# Designing an antibody against an Advenella LuxR-type domain

The target is an HTH luxR-type domain-containing protein from Advenella: MINSNPTMMQKMALLTPREKEVLKLLGKGLPNKVVAAMLGVTERTIEAHRAHIFRKMKVRNLVHLLYGCTTLESL

The starting binder is an antibody Fv, with each chain numbered sequentially: VH: EVQLLESGGRLVQPGGSLTLSCAASGFTFSRYAMSWLRQAPGKGLEWVSGITYSGRFTYYAASVKGRFTISRDNSKNTLYLQMNSLTADDTAVYYCAKVDFNPETDNLRMYWGQGTLVTVSS VL: DIQMTQSPSTLSASVGDRVNITCRASQSVDGYFAWYQQKPGKAPKFLMYKINNLDTGVPSRFSGSGSGTEFTLTISSLQPDDFATYYCQHHGSISLTFGQGTKVEIK

A model of the two together, with the target as the first chain:
Amino acid sequence: MINSNPTMMQKMALLTPREKEVLKLLGKGLPNKVVAAMLGVTERTIEAHRAHIFRKMKVRNLVHLLYGCTTLESL
Amino acid sequence: EVQLLESGGRLVQPGGSLTLSCAASGFTFSRYAMSWLRQAPGKGLEWVSGITYSGRFTYYAASVKGRFTISRDNSKNTLYLQMNSLTADDTAVYYCAKVDFNPETDNLRMYWGQGTLVTVSS
Amino acid sequence: DIQMTQSPSTLSASVGDRVNITCRASQSVDGYFAWYQQKPGKAPKFLMYKINNLDTGVPSRFSGSGSGTEFTLTISSLQPDDFATYYCQHHGSISLTFGQGTKVEIK
Repeated sequence: MINSNPTMMQKMALLTPREKEVLKLLGKGLPNKVVAAMLGVTERTIEAHRAHIFRKMKVRNLVHLLYGCTTLESL
Repeated sequence: EVQLLESGGRLVQPGGSLTLSCAASGFTFSRYAMSWLRQAPGKGLEWVSGITYSGRFTYYAASVKGRFTISRDNSKNTLYLQMNSLTADDTAVYYCAKVDFNPETDNLRMYWGQGTLVTVSS
Repeated sequence: DIQMTQSPSTLSASVGDRVNITCRASQSVDGYFAWYQQKPGKAPKFLMYKINNLDTGVPSRFSGSGSGTEFTLTISSLQPDDFATYYCQHHGSISLTFGQGTKVEIK
């Protein structure tokens, strides 16, 4: 019965080190172009990382991640 | 029912600083993202800042980034906005808002306080 | 960020008139769209989301239409309670962008 819906900590544990870096920058509200430049990759590469992050975090987009997480998933 | 009460708005001189507070009740404050918005006299609505339910992420409009800091204290059900380096362009009624995103409909609905007036004038 | 431009800025009308308020976005909003009503001295009130999903208690004389980059709020028969400023909003990004507003005034 434990964790039938994974906690935020459990979801974050699924992220690769690179995905955690991308998530940190997205959480600051930086546009994809800026994030790509900071990490030395293309915007298309950032879009791919975003898709993986959203899938693992079980959200559809950044607005859902930042505005829509209303469950008590303590970190 | 959602209740949001802003306070701390007053007259300040250009270059001054001010902290706004918003007392929340009628909902589980720690479960919702929050936002500040403003409306200059006779002008439209402008989003200012947002914060995640835990406070882990904060984000700002370009016009205030670097000068304003949003924060929250979930043990006191209170949202804050620290405003520094104020200019006349910051004169507005400031609204505290609960952000309610419905993942089934993708609707984002805001619940607003009544606002607190900040006037930046010499 | 998506820019939202409303027209007209001010609209004078009489009770019973049909009024249309247009909101134009700088790029497609992908359904992340809402309308708010604001009366003087009051906080904005949520009216509807997406194209035409009215909030509970909003009278059926309010309706929405549009697609892509252009959206219209229609009041089929203006009532005294409807004299207010109307704002469109995009919420598909972290920035919650509003149009500049359309003030509906009594003629």

The target's site combines helical residues, including Val63, His64, Leu66 and Tyr67, with loop residues such as Arg60, Asn61 and the tail ending at Leu75. Nothing here is measured: structures and binding effects alike are computed. Each trial modifies the running best, and its swaps are kept only if predicted binding improves.

## Trial 1

What follows from swapping heavy-chain tyrosine 53 to valine, phenylalanine 57 to leucine and leucine 108 to phenylalanine?

Prediction: The variant is expected to be a weaker binder, and it has no reliable pose. The original residues touch target Cys69 and Glu73, Gly27 and Leu66, and Tyr67, respectively. With all three changed, blame cannot be assigned.

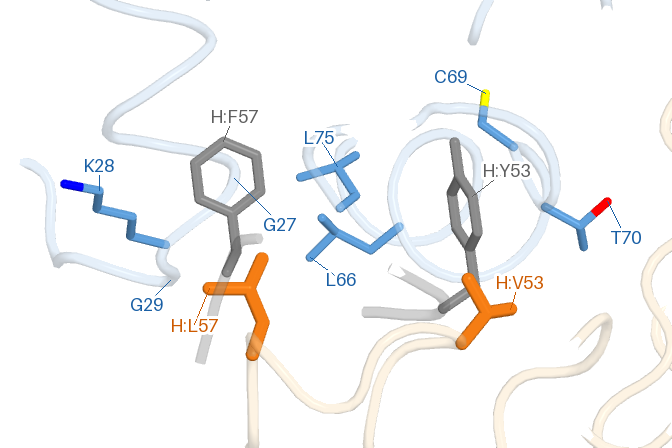
Heavy-chain tyrosine 53 to valine and phenylalanine 57 to leucine near target Leu66 and Cys69, with old side chains gray, new ones orange and the target blue. Each close-up shows one of several predicted models, with close polar atoms joined by dashes; the description keeps to bonds found in a majority of the models.

## Trial 2

What does swapping heavy-chain phenylalanine 101 to glutamine do?

Prediction: Predicted binding is weaker, and placement becomes uncertain. The CDR-H3 ring rests against target Val63, His64, Tyr67 and Gly68. A flexible, polar amide probably covers that surface poorly.

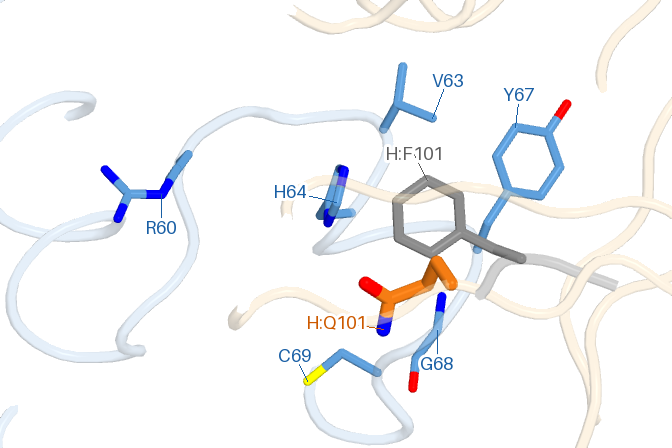
Heavy-chain phenylalanine 101 to glutamine, with target Val63, His64 and Tyr67.

## Trial 3

How about heavy-chain aspartate 106 to serine with light-chain histidine 91 to glutamine?

Prediction: Expected binding is about the same. The aspartate's salt bridge to target Arg60 becomes a hydrogen bond, while light-chain position 91 only grazes the target either way. Reshuffled CDR-H2 hydrogen bonds to target Glu73 may compensate.

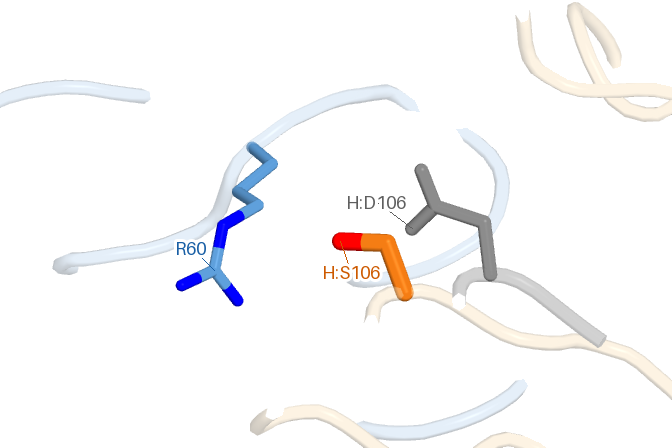
Heavy-chain aspartate 106 to serine, with target Arg60.

## Trial 4

What comes of heavy-chain phenylalanine 57 to threonine and tyrosine 59 to arginine, plus light-chain tyrosine 32 to lysine?

Prediction: These swaps are predicted to diminish binding, leaving no dependable pose. Both heavy-chain rings lie on target Leu66, and the light-chain tyrosine hydrogen-bonds to target Asn61. Lost aromatic packing or added positive charge could be responsible.

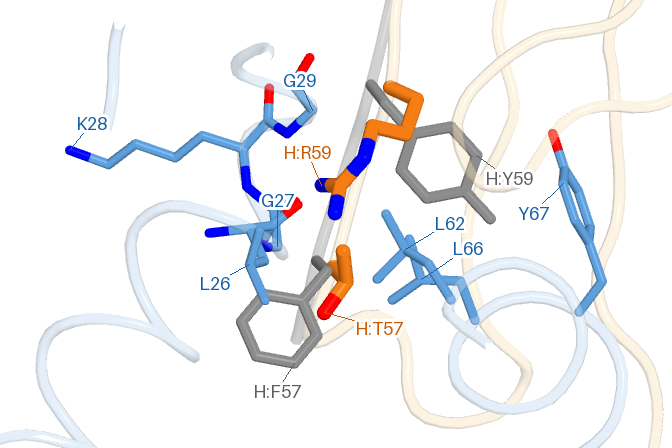
Heavy-chain phenylalanine 57 to threonine and tyrosine 59 to arginine, overlaid on the earlier pose near target Leu66 and Tyr67.

## Trial 5

What about heavy-chain threonine 105 to serine, with light-chain phenylalanine 33 to leucine and isoleucine 51 to threonine?

Prediction: Predicted binding hardly moves. None of these positions keeps steady contact with the target, before or after. Light-chain Tyr32 loses its hydrogen bond to target Asn61 at no evident cost.

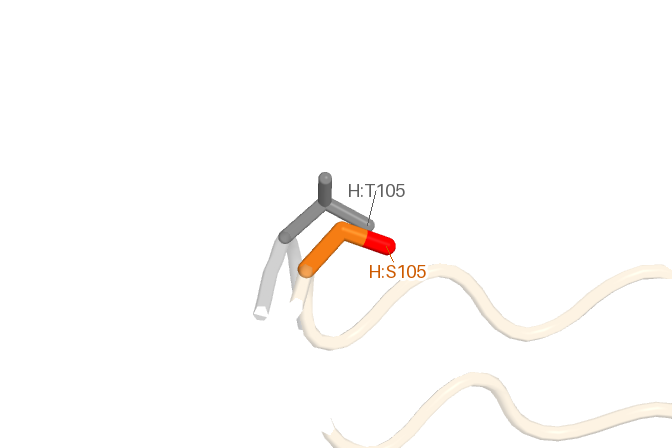
Heavy-chain threonine 105 to serine, with no target residue close enough to draw.

## Trial 6

How do heavy-chain serine 30 to phenylalanine and phenylalanine 101 to glutamate fare with light-chain isoleucine 94 to proline?

Prediction: The design is predicted to bind more weakly, with an unresolved pose. Heavy-chain Ser30 has no lasting contact, but removing the Phe101 ring echoes trial 2. Light-chain Ile94 nestles against target Gly29, Leu62, Leu66 and Tyr67 and hydrogen-bonds to Tyr67 through its backbone, which proline might disturb.

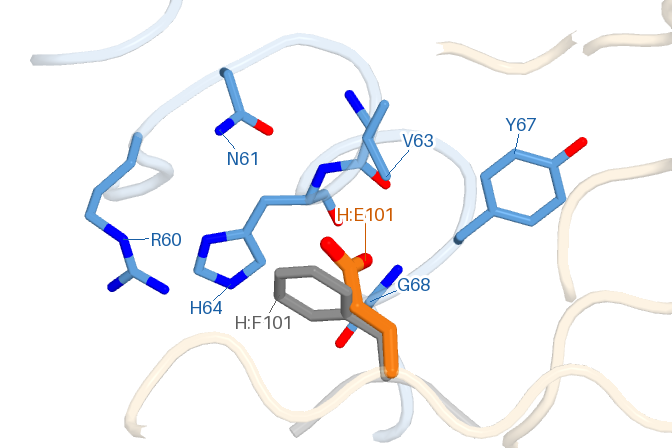
Heavy-chain phenylalanine 101 to glutamate, overlaid on the earlier pose near target Val63, His64 and Tyr67.

## Trial 7

What happens with heavy-chain arginine 31 to isoleucine?

Prediction: Binding is expected to stay level. Arginine leans on target Leu72, whereas isoleucine merely brushes target Cys69 and Thr70. In this pose, the CDR-H1 side chain seems to contribute little.

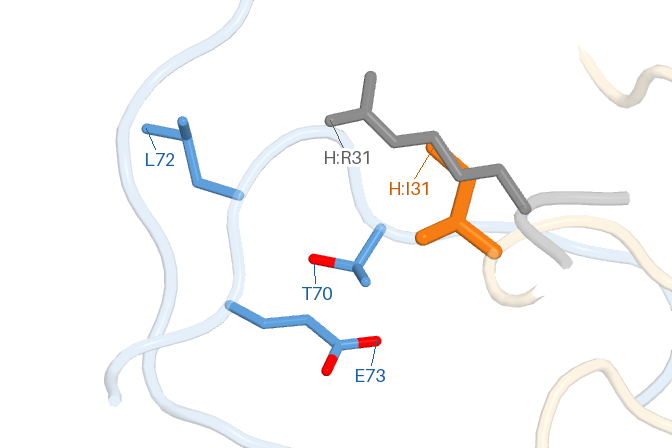
Heavy-chain arginine 31 to isoleucine, with target Thr70 and Leu72.

## Trial 8

What is the effect of light-chain leucine 96 to phenylalanine?

Prediction: Predicted binding is essentially unchanged. Both nonpolar side chains press against target Tyr67. Heavy-chain Leu108 loses contact with that tyrosine, perhaps cancelling any benefit from the larger ring.

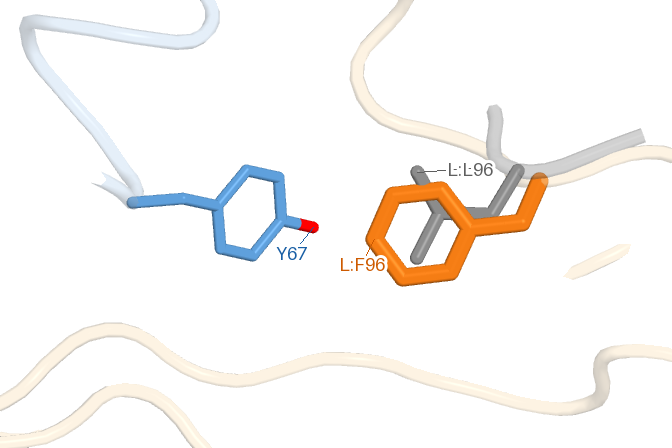
Light-chain leucine 96 to phenylalanine, with target Tyr67.

## Trial 9

Where do heavy-chain tyrosine 59 to phenylalanine and proline 103 to aspartate lead, together with light-chain tyrosine 32 to aspartate?

Prediction: The variant is expected to bind about as before. Heavy-chain Phe59 keeps the packing on target Leu66 and Tyr67. Heavy-chain Asp103 hydrogen-bonds to target His64, and light-chain Asp32 forms a salt bridge with target Arg60. Lost hydrogen bonds to target Arg60, Tyr67 and Glu73 may offset these gains.

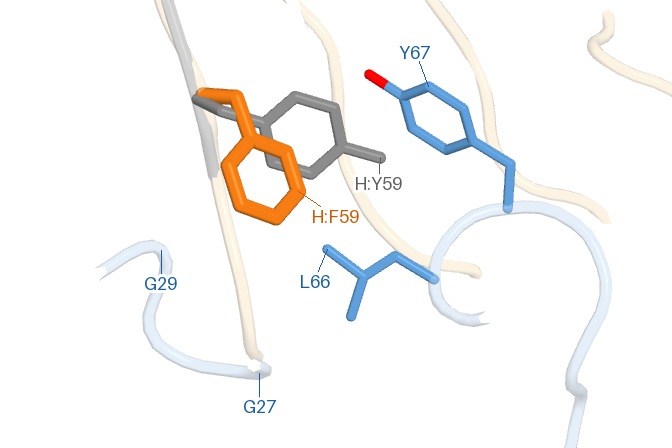
Heavy-chain tyrosine 59 to phenylalanine near target Leu66 and Tyr67, with the old binder overlaid on the new pose.

## Trial 10

What if heavy-chain arginine 31 to isoleucine accompanies leucine 108 to phenylalanine?

Prediction: Predicted binding is weaker, and no convincing pose emerges. The isoleucine swap is neutral alone, so suspicion falls on heavy-chain Phe108, also present in trial 1. Its ring may crowd the space where leucine meets target Tyr67.

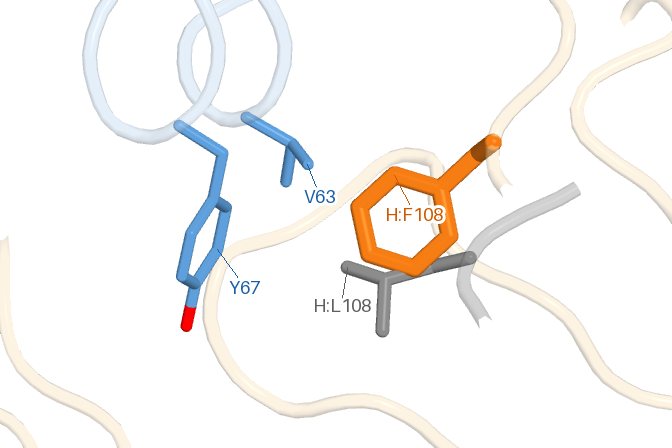
Heavy-chain leucine 108 to phenylalanine, with target Val63 and Tyr67.

## Trial 11

What results from heavy-chain threonine 52 to asparagine and glycine 55 to serine?

Prediction: The pair is predicted to boost binding and becomes the running best. Local contacts do not explain it: asparagine only skims target Met8 and Leu66, where threonine packs on Leu66, and position 55 still lacks steady contact.

The gain may come from a shifted pose. Heavy-chain Arg31 now makes a backbone hydrogen bond with target Thr70, while heavy-chain Tyr53 and Phe57 reach target Met8 and Leu23, respectively.

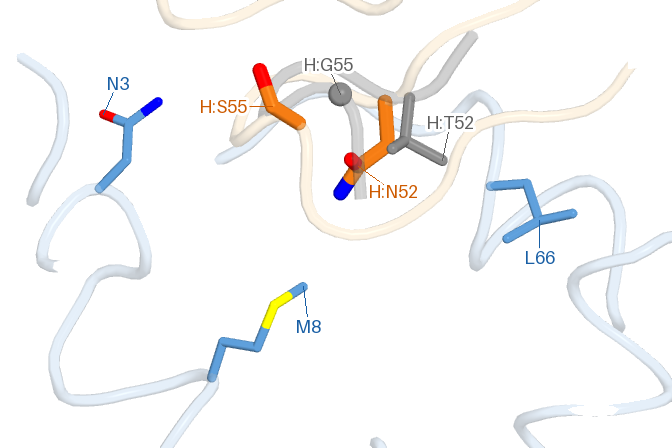
Heavy-chain threonine 52 to asparagine and glycine 55 to serine, with target Met8 and Leu66.

## Trial 12

How does heavy-chain arginine 31 to leucine fare?

Prediction: Predicted binding is far weaker, with no trustworthy pose. In the running best, arginine packs against target Thr70 and hydrogen-bonds to its backbone, a bond leucine's side chain cannot make. The neutral isoleucine swap belongs to the earlier pose, so this position's importance probably depends on how the binder sits.

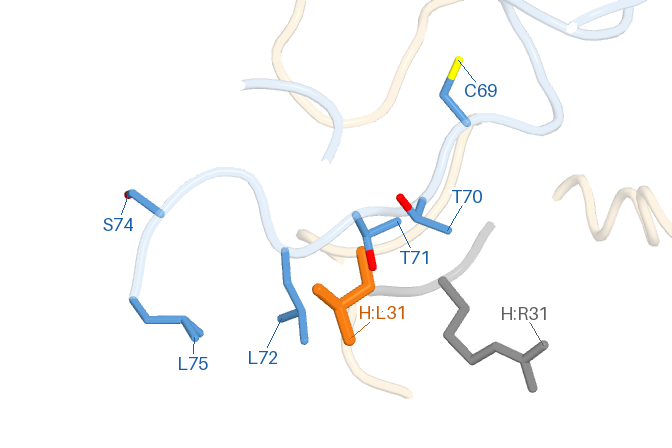
Heavy-chain arginine 31 to leucine, with target Thr70 and Thr71.

## Trial 13

What does heavy-chain tyrosine 59 to tryptophan bring?

Prediction: The design is predicted to bind more tightly, and the swap is kept. Tryptophan retains the packing on target Leu66 and Tyr67, trading a hydrogen bond with the Leu66 backbone for one with Tyr67. Light-chain Ile94 also gains packing on target Val63 and Tyr67. A broad ring with a hydrogen-bond donor seems to suit this patch.

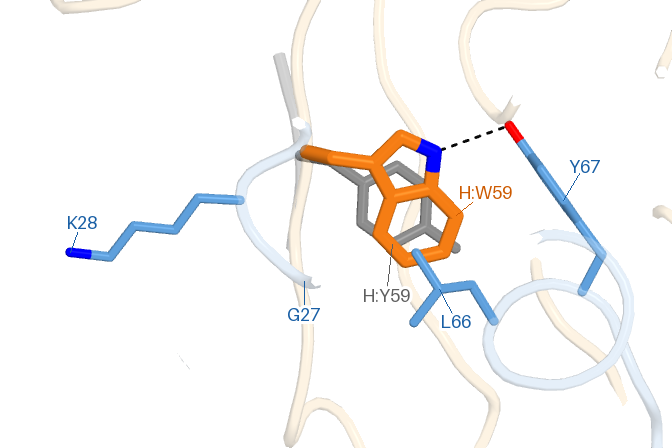
Heavy-chain tyrosine 59 to tryptophan, with target Leu66 and Tyr67.

## Trial 14

What about heavy-chain alanine 33 to proline, asparagine 52 to threonine and tyrosine 53 to valine?

Prediction: The variant is expected to be a stronger binder, and all three swaps carry forward. Proline keeps alanine's contact with target Tyr67. The restored threonine packs on target Leu66 and Leu75 and hydrogen-bonds to the Leu75 backbone. Valine meets target Ser74 and Leu75, where tyrosine touched Met8 and Thr70.

Heavy-chain Ser54 and Ser55 gain backbone hydrogen bonds with target Leu75, while heavy-chain Arg31 loses its own with target Thr70. Gripping the tail plausibly explains the improvement, though no single swap can take credit.

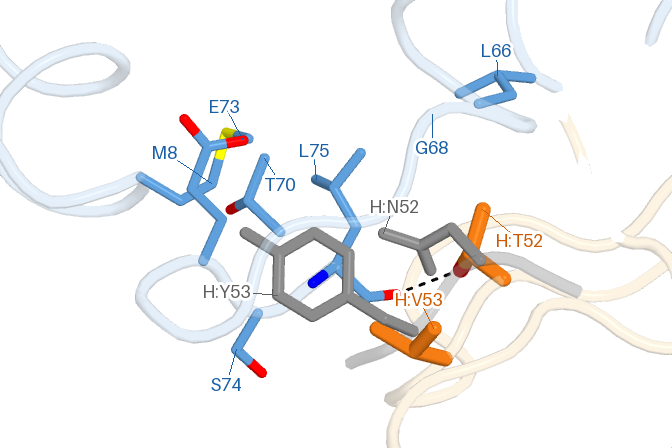
Heavy-chain asparagine 52 to threonine and tyrosine 53 to valine, with target Leu66, Ser74 and Leu75.

## Trial 15

What follows from heavy-chain valine 99 to tyrosine?

Prediction: This swap is predicted to diminish binding. Both side chains contact target Tyr67, but heavy-chain Trp59 loses its hydrogen bond there, and a new bond from heavy-chain Pro103 to target Arg60 does not compensate. Extra bulk may disturb the fit.

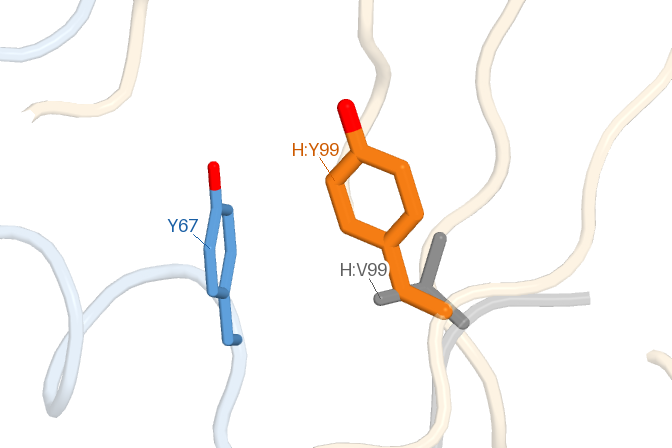
Heavy-chain valine 99 to tyrosine, with target Tyr67.

## Trial 16

How do heavy-chain tryptophan 59 to glutamate and phenylalanine 101 to tyrosine combine?

Prediction: The result is expected to be a much weaker binder, and its pose is uncertain. Glutamate removes a ring lying on target Lys28, Leu66 and Tyr67, while tyrosine adds a hydroxyl to the ring against target Val63 and His64. Either could be costly.

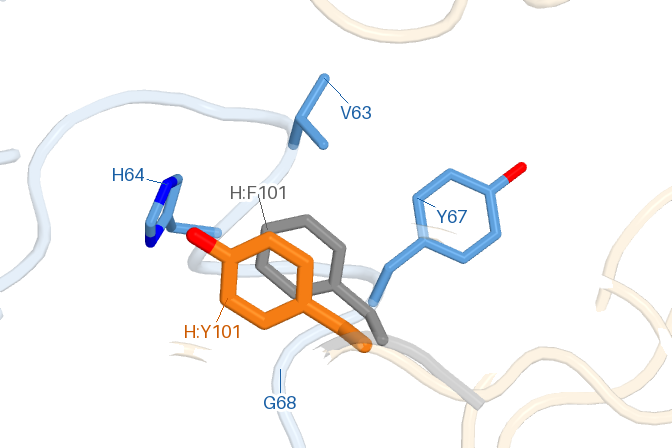
Heavy-chain phenylalanine 101 to tyrosine, overlaid on the earlier pose near target Val63, His64 and Tyr67.

## Trial 17

What happens with light-chain leucine 96 to glutamate?

Prediction: Predicted binding is weaker. Glutamate hydrogen-bonds to target Tyr67 instead of packing against it, and that tyrosine loses its bond to heavy-chain Trp59 and its packing with light-chain Ile94. Since phenylalanine is tolerated, this position probably prefers a nonpolar side chain.

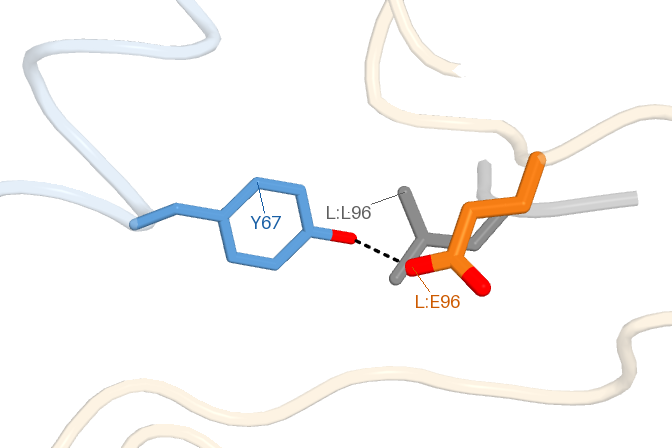
Light-chain leucine 96 to glutamate, with target Tyr67.

## What this target wants

The overall best comes from trial 14, with a confidently modelled interface and much stronger predicted binding than the start. It carries heavy-chain alanine 33 to proline, tyrosine 53 to valine, glycine 55 to serine and tyrosine 59 to tryptophan.

Final design: VH: EVQLLESGGRLVQPGGSLTLSCAASGFTFSRYPMSWLRQAPGKGLEWVSGITVSSRFTWYAASVKGRFTISRDNSKNTLYLQMNSLTADDTAVYYCAKVDFNPETDNLRMYWGQGTLVTVSS VL: DIQMTQSPSTLSASVGDRVNITCRASQSVDGYFAWYQQKPGKAPKFLMYKINNLDTGVPSRFSGSGSGTEFTLTISSLQPDDFATYYCQHHGSISLTFGQGTKVEIK

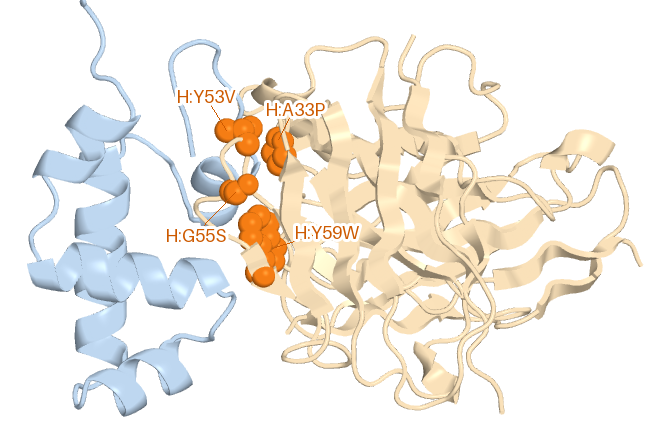
The final complex, with the target pale blue, the binder pale orange and side chains that differ from the start as orange spheres.

The predictions favor a snug, largely nonpolar enclosure around target Tyr67 and its helix. Aromatic rings suit heavy-chain positions 57, 59 and 101, with tryptophan preferred at 59 and phenylalanine at 101. Heavy-chain Pro33, Val99 and Leu108 and light-chain Ile94 and Leu96 complete the packing.

At the edges, the favored design holds target Leu75 with compact heavy-chain Thr52 and Val53 and backbone hydrogen bonds from heavy-chain residues 54 to 56. Heavy-chain Asp106 and light-chain Tyr32 supply polar partners for target Arg60, Asn61 and His64, though these look more adaptable.

The predictions argue against polar replacements for heavy-chain Phe101, charge at light-chain 96, and extra bulk at heavy-chain 99 and probably 108. They also favor keeping heavy-chain Arg31, whose replacement is harmless in one pose and costly in another.